Student: A tyrosine on one of the target's strands stands out at this site, offering both a ring and a hydroxyl. The target is the tail assembly chaperone of Fionnbharthvirus, possibly just one domain.

Target sequence: MTDTSAVNALLSAKLRPQSTAELAPFGVYAHGGGRGKPVVVTAVYSTPARAFARLADAALLLSAAGYVVEDTRGPSVLVSWPQDAADELAEKRLESFYRWQAFQMRADEARAEYERLDALQEGRA

Starting minibinder: SELDEMSKEELIEWIRDDVEFLRYALEHAVYLGEKLADDEEGDESNKKFSRKMKKELKAFFKIVRKALKKKGIKDYPLDEIYEELMGIV

Structure prediction before any mutation:
């Protein structure tokens, strides 16, 4: 269940081509994804202003088509269907819960060791 | 063309700044694509992206090399930068 082909088709049909002979190789591309994971949509342009402007246009088109669009810290967005986005969030929440539980277990072990050593020291005093 | 209207100094600065952004964009895209691929279709789409970006980089650097030649700039290390970007994708 990947939306990469559908995202590329939508962008090819709706996003206006940007053509300059000196800069013609660059554009907006969808890649990655699979099995309910987000599709990466990247604006590869020679300048930040062009990249982010085109990325914003692509994000608006994708949002209008019903995709969930998540910003990143760069010239890419993550694109998914609402159900796939909800499933991914649930998976991340579960991973975070197990990580938190692991830290809690280590903290409990450290506290128990401290209390054991403290009891031994006081028995000698 | 925008490149032809630049001075020598403007062109060199543009190349430096735009190549640095392009490096960042490609590294970011490759990282996210690899992190988020979860099956053969995802892996294949990342390979198609890499092949496409290699073609785009080749065409881009031909344009930049031509612009440098028109300005008479002969000692700019464009080939080294090209190889760095090709290695990212």
């Amino acid at each position: 269940m990947t939306d990469t082909s559908a995202v590329n088709a939508l962008l090819s049909a709706k996003l206006r081509p940007q053509s300059t002979a000196e800069l013609a190789p660059f554009g907006v591309y969808a890649h990655g994804g699979g099995r309910g994971k987000p599709v990466v949509v990247t604006a590869v342009y020679s300048t930040p202003a062009r990249a982010f402007a085109r990325l914003a246009d692509a994000a608006l088109l994708l949002s209008a088509a019903g995709y969930v669009v998540e910003d990143t810290r760069g010239p890419s967005v993550l694109v998914s269907w609402p159900q796939d986005a909800a499933d991914e969030l649930a998976e991340k929440r579960l991973e975070s819960f197990y990580r938190w539980q692991a830290f809690q277990m280590r903290a409990d072990e450290a506290r128990a060791e401290y209390e054991r050593l403290d009891a031994l020291q006081e028995g000698r005093a | 063309s925008e490149l032809d209207e630049m001075s020598k100094e403007e062109l060199i600065e543009w190349i430096r700044d735009d190549v640095e952004f392009l490096r960042y964009a490609l590294e970011h895209a490759v990282y996210l694509g690899e992190k988020l691929a979860d099956d053969e279709e995802g892996d294949e789409s990342n390979k198609k992206f890499s092949r496409k970006m290699k073609k785009e980089l080749k065409a881009f650097f031909k344009i930049v090399r031509k612009a440098l030649k028109k300005k008479g700039i002969k000692d700019y290390p464009l080939d080294e930068i090209y190889e760095e970007l090709m290695g990212i994708v």

How does the binder sit?

Tutor: Its second helix lies against that tyrosine, target Tyr29, while its first runs past target Pro48, Pro75 and Val40. The loop between them meets the target's glycine-rich loop. All structures and outcomes here are computed, not measured, and may be mistaken. Each round mutates the parent, the best design so far.

Student: What happens with Phe21Glu and Ala25Lys, in the first helix?

Tutor: The pair ranks far lower, with no reliable pose. Binder Phe21 rests on target Thr47, Pro48, Ala51, Phe52 and Pro75, and Ala25 grazes Thr42 and Pro75. Charges probably suit this largely nonpolar patch poorly, though either mutation could be responsible.

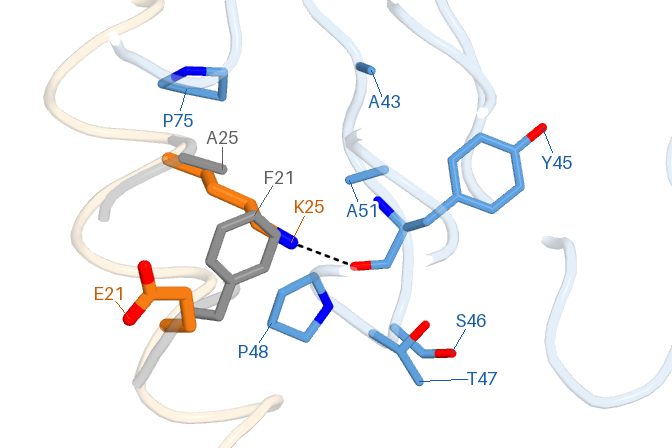
Phe21Glu and Ala25Lys near target Pro48, Ala51 and Pro75, with old side chains gray, new ones orange and target residues blue. In every panel, a dashed line is a polar contact in that particular model; the discussion ignores those that don't recur across predictions.

Student: And Asp39Glu, in the connecting loop?

Tutor: Computed binding hardly moves, so the parent stays. Binder Asp39 touches target Gly34 and hydrogen-bonds to the Arg35 backbone, whereas glutamate holds no lasting contact. Neighboring binder Asp38 gains a backbone hydrogen bond with target Gly33, perhaps compensating.

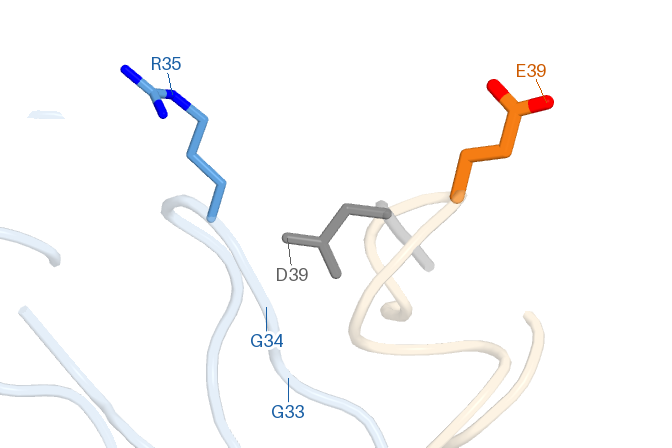
Asp39Glu beside target Gly33, Gly34 and Arg35.

Student: What about Leu36Pro, at the end of the first helix?

Tutor: It ranks about level and is not kept. The leucine leans on target Leu78, while proline only brushes Lys37. That leucine contact apparently contributes little.

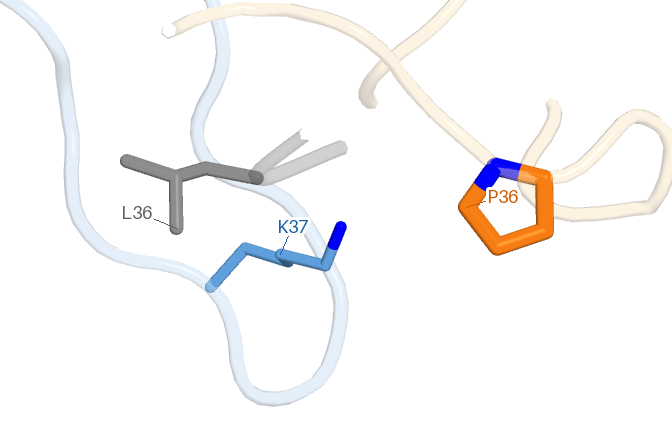
Leu36Pro near target Lys37, with the old binder laid onto the new pose.

Student: How does Ala29Leu fare?

Tutor: The calculation strongly disfavors it and finds no dependable placement. Binder Ala29 sits against target Thr42, on a strand. The helix probably lies too close there to admit leucine's extra bulk.

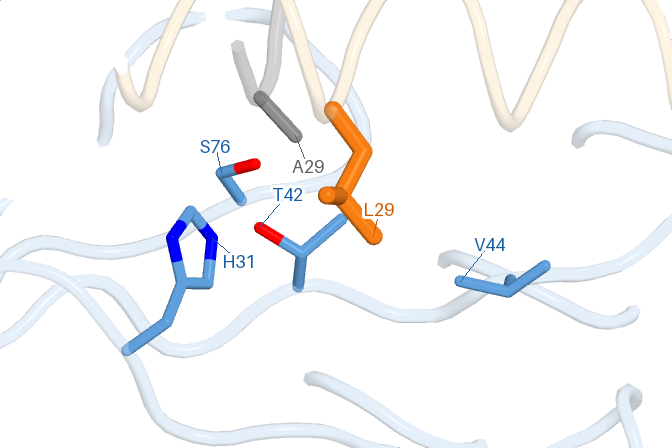
Ala29Leu among target His31, Thr42, Val44 and Ser76.

Student: And Phe49Thr, in the second helix?

Tutor: By the model, it is far less likely to bind, and no convincing pose emerges. Binder Phe49 lies against the rings of target Tyr29 and His31. Threonine is short and partly polar, so it presumably cannot cover them.

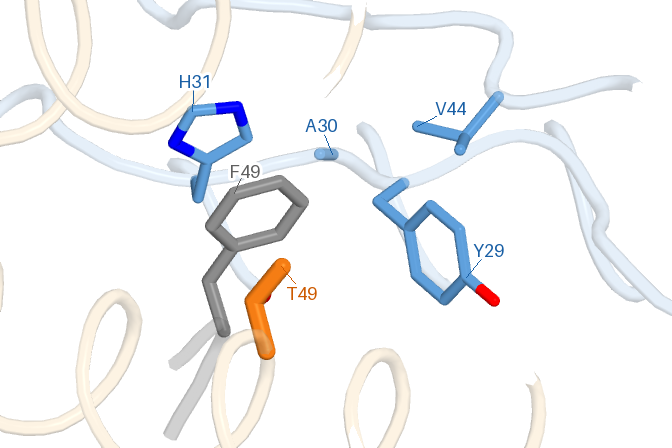
Phe49Thr beside target Tyr29, His31 and Val44.

Student: What of Ser1Asn, Phe21Ile and Leu32Lys together?

Tutor: Computed binding goes down sharply, leaving the pose uncertain. In the parent, Ser1 hydrogen-bonds to target Glu22, Phe21 covers the Pro48 patch, and Leu32 contacts Val40 and Thr72. Losing a ring or placing charge beside a valine could each hurt, but their effects cannot be separated.

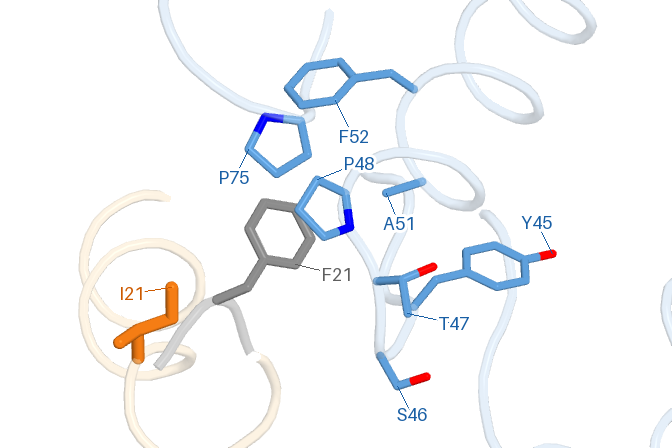
Phe21Ile near target Pro48, Ala51 and Phe52, with the variant laid onto the earlier design's pose.

Student: What does Leu36Tyr do?

Tutor: It ranks higher and becomes the parent. Tyrosine retains the leucine's contact with target Leu78 and also reaches Pro38 and Val40, while its backbone hydrogen-bonds to that of Gly33. Binder Asp38 also bonds to Gly33, and Phe49 gains target Val44. The broad ring seems to cover nonpolar surface that neither leucine nor proline reaches.

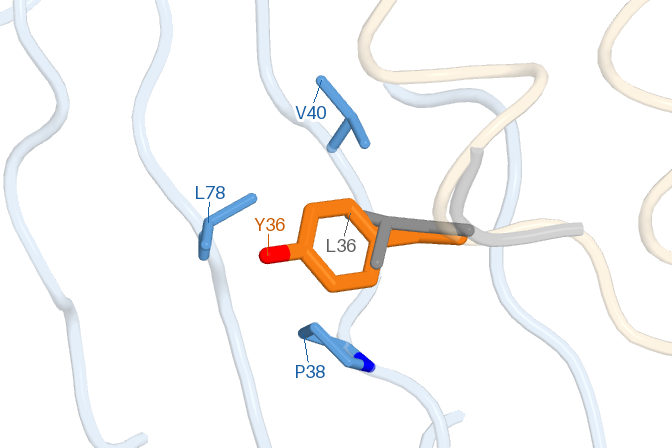
Leu36Tyr with target Pro38, Val40 and Leu78.

Student: How about Asp18Arg with Ala25Asn?

Tutor: Computed binding goes up, and both carry forward. Binder Arg18 extends the aspartate's contact with target Ser46 to Thr47. Where Ala25 merely skims target Pro75, asparagine settles against Pro75 and Val44 and hydrogen-bonds to the backbone of Ala43 and Tyr45. An amide can both donate and accept hydrogen bonds, which suits exposed backbone, but neither mutation appears alone, so the credit is shared.

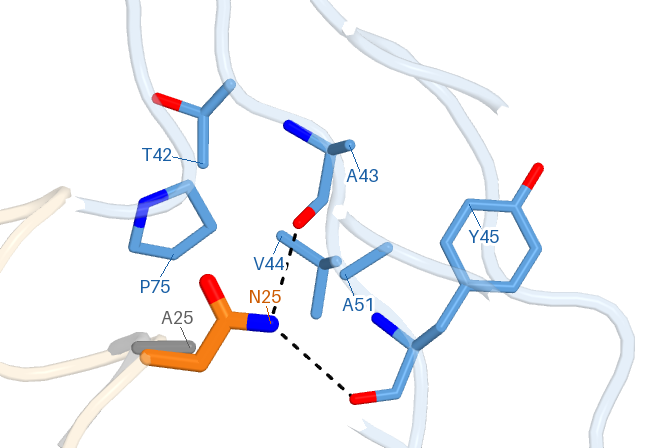
Ala25Asn beside target Ala43, Val44, Tyr45 and Pro75.

Student: And Glu2Ile, Met53Gln and Glu56Asn?

Tutor: The calculation favors this set, making it the new parent. Binder position 2 scarcely meets target Glu22 either way, and Gln53 keeps methionine's contacts with Tyr29 and Val44. Asn56 rests on target Pro25 and Phe26, as glutamate does, and also hydrogen-bonds to Tyr29 and the Pro25 backbone. Unlike a carboxylate, its amide can donate to a backbone carbonyl. That is a plausible source of the gain, though not an isolated one.

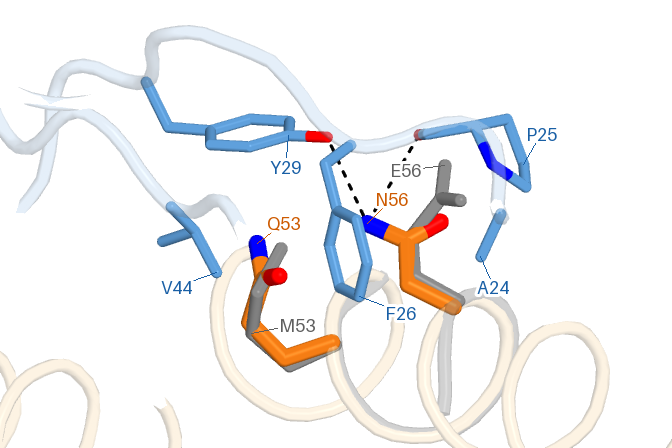
Glu56Asn and Met53Gln near target Pro25, Phe26, Tyr29 and Val44.

Student: What comes of Leu32Ala with Asn56Leu?

Tutor: They rank much lower. Binder Ala32 keeps target Val40 but loses Thr72, and Leu56 touches only Pro25, giving up Phe26 and the hydrogen bonds. The binder shifts, and its His28 no longer bonds to target Thr72. Both helices appear to lose some grip.

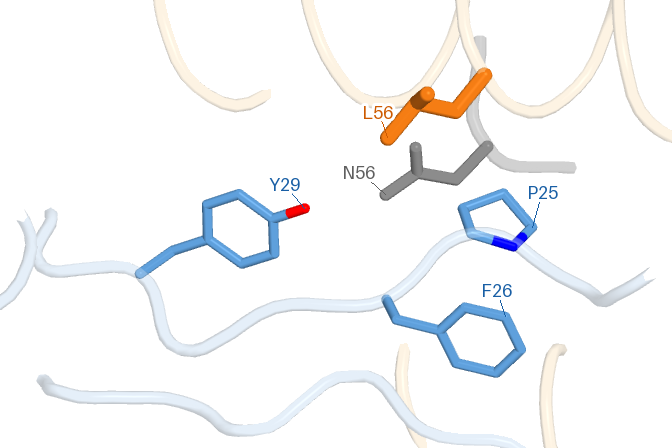
Asn56Leu near target Pro25, Phe26 and Tyr29.

Student: And Asp38Glu, in the loop?

Tutor: The ranking is essentially unchanged, as is the parent. Either residue touches target Lys37 and bonds backbone to backbone with Gly33. That bond needs no particular side chain, which probably explains the tolerance.

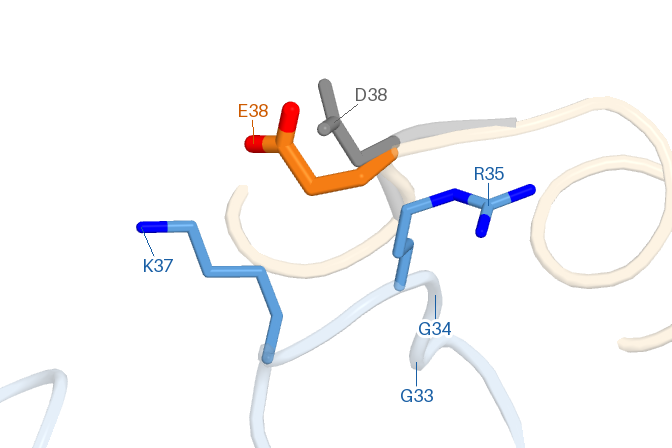
Asp38Glu beside target Gly33, Arg35 and Lys37.

Student: What about Phe21Ile, Asn25Met and Ile63Tyr?

Tutor: The model makes this variant much less likely to bind. Of the broad patch under binder Phe21, isoleucine keeps only target Pro48. Met25 touches target Pro48, Ala51 and Pro75 but forfeits the backbone hydrogen bonds. Position 63 contacts target Leu23 either way, so the first helix is the likelier trouble.

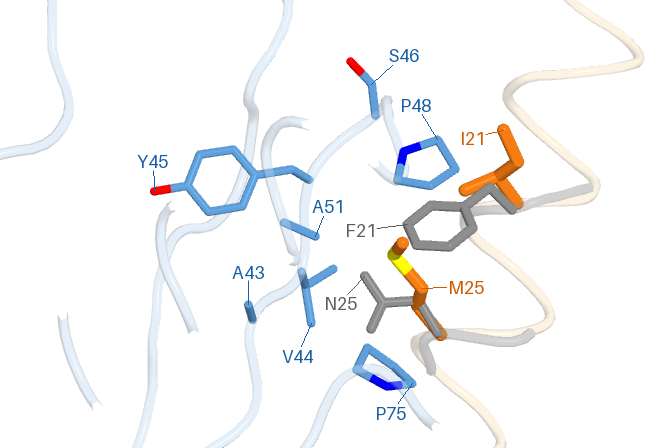
Asn25Met and Phe21Ile near target Ala43, Tyr45, Pro48 and Pro75.

Student: How does Lys35Ile compare?

Tutor: It is neither favored nor disfavored, and the parent remains. Binder Lys35 only grazes target Lys37, and isoleucine makes no persistent contact, so little seems at stake.

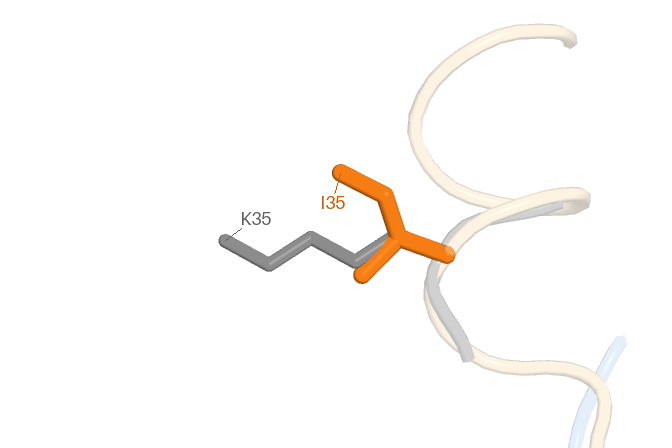
Lys35Ile, with no target residue close enough to be drawn.

Student: And Asn25His, Leu32Tyr and Asn46Tyr?

Tutor: Computed binding goes far down, with no trustworthy pose. In the parent, Asn25 bonds to the target backbone, Leu32 meets Val40 and Thr72, and Asn46 hydrogen-bonds to His31 and the Gly32 backbone. The larger rings may crowd these spots or break those bonds, but no single culprit is identifiable.

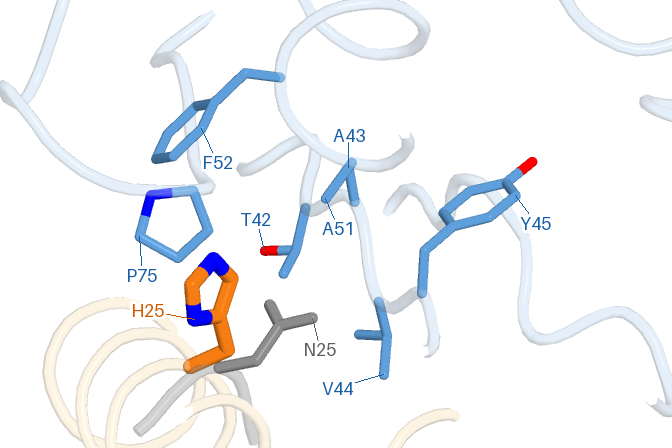
Asn25His among target Ala43, Val44, Tyr45 and Pro75.

Student: What happens with Phe49Leu and Asn56Leu?

Tutor: This combination is heavily disfavored. Binder Leu49 still touches target Tyr29 and His31 but loses Val44. Leu56 abandons its hydrogen bonds and moves from target Pro25 and Phe26 to Val44 and Tyr45, while binder Gln53 loses Tyr29. Both variants with Leu56 fare poorly, hinting that the amide matters, although each carries another mutation.

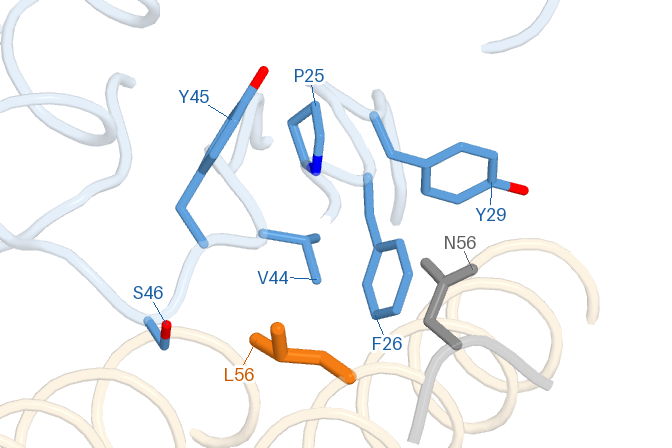
Asn56Leu near target Pro25, Phe26, Tyr29, Val44 and Tyr45.

Student: And Leu22Val?

Tutor: It ranks about the same and is not adopted. The shorter valine keeps target Ser46 but lets go of Phe26, while binder Ala59 picks up Pro25. The lost contact looks dispensable or offset.

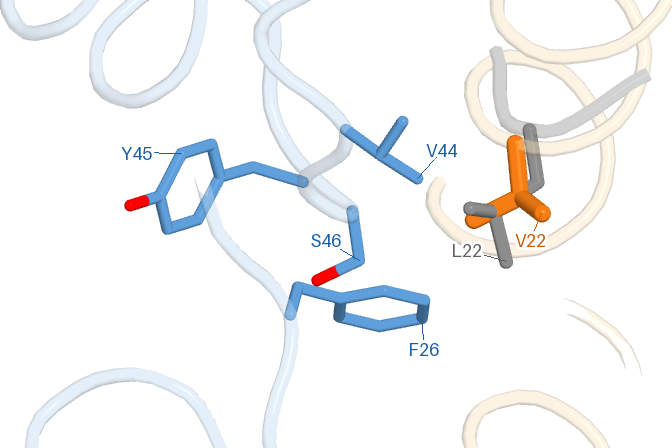
Leu22Val near target Phe26 and Ser46.

Student: Which design comes out best?

Tutor: The one carrying Glu2Ile, Asp18Arg, Ala25Asn, Leu36Tyr, Met53Gln and Glu56Asn. It ranks far higher than the start, and its predicted interface is confident.

Final sequence: SILDEMSKEELIEWIRDRVEFLRYNLEHAVYLGEKYADDEEGDESNKKFSRKQKKNLKAFFKIVRKALKKKGIKDYPLDEIYEELMGIV

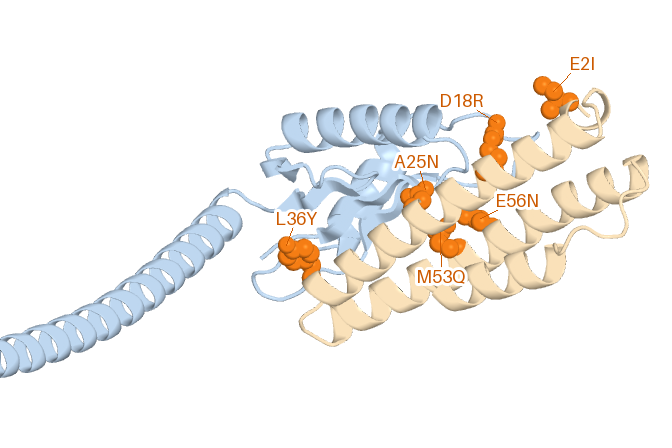
The final complex, with the target pale blue, the binder pale orange and side chains that differ from the start as orange spheres.

Student: So what does this target want from a binder?

Tutor: The predictions favor aromatic rings on its nonpolar patches: binder Phe49 against target Tyr29, His31 and Val44, Tyr36 over Pro38, Val40 and Leu78, and probably Phe21 across Pro48, Ala51 and Phe52. They also favor a small residue at binder position 29, facing target Thr42.

With less certainty, since these change only in groups, they favor amides beside the target's exposed backbone: binder Asn25 at Ala43 and Tyr45, Asn46 at Gly32, and Asn56 at Pro25. The same caution applies to binder Leu32 against target Val40 and Arg18 beside Ser46. Binder positions 22, 35, 38 and 39 tolerate the substitutions tried.

The calculations argue most directly against leucine's bulk at position 29 and a short polar residue at 49. They also suggest avoiding charge at 21, 25 and 32, shrinking Phe21, and trading those amides for nonpolar or ring-bearing side chains.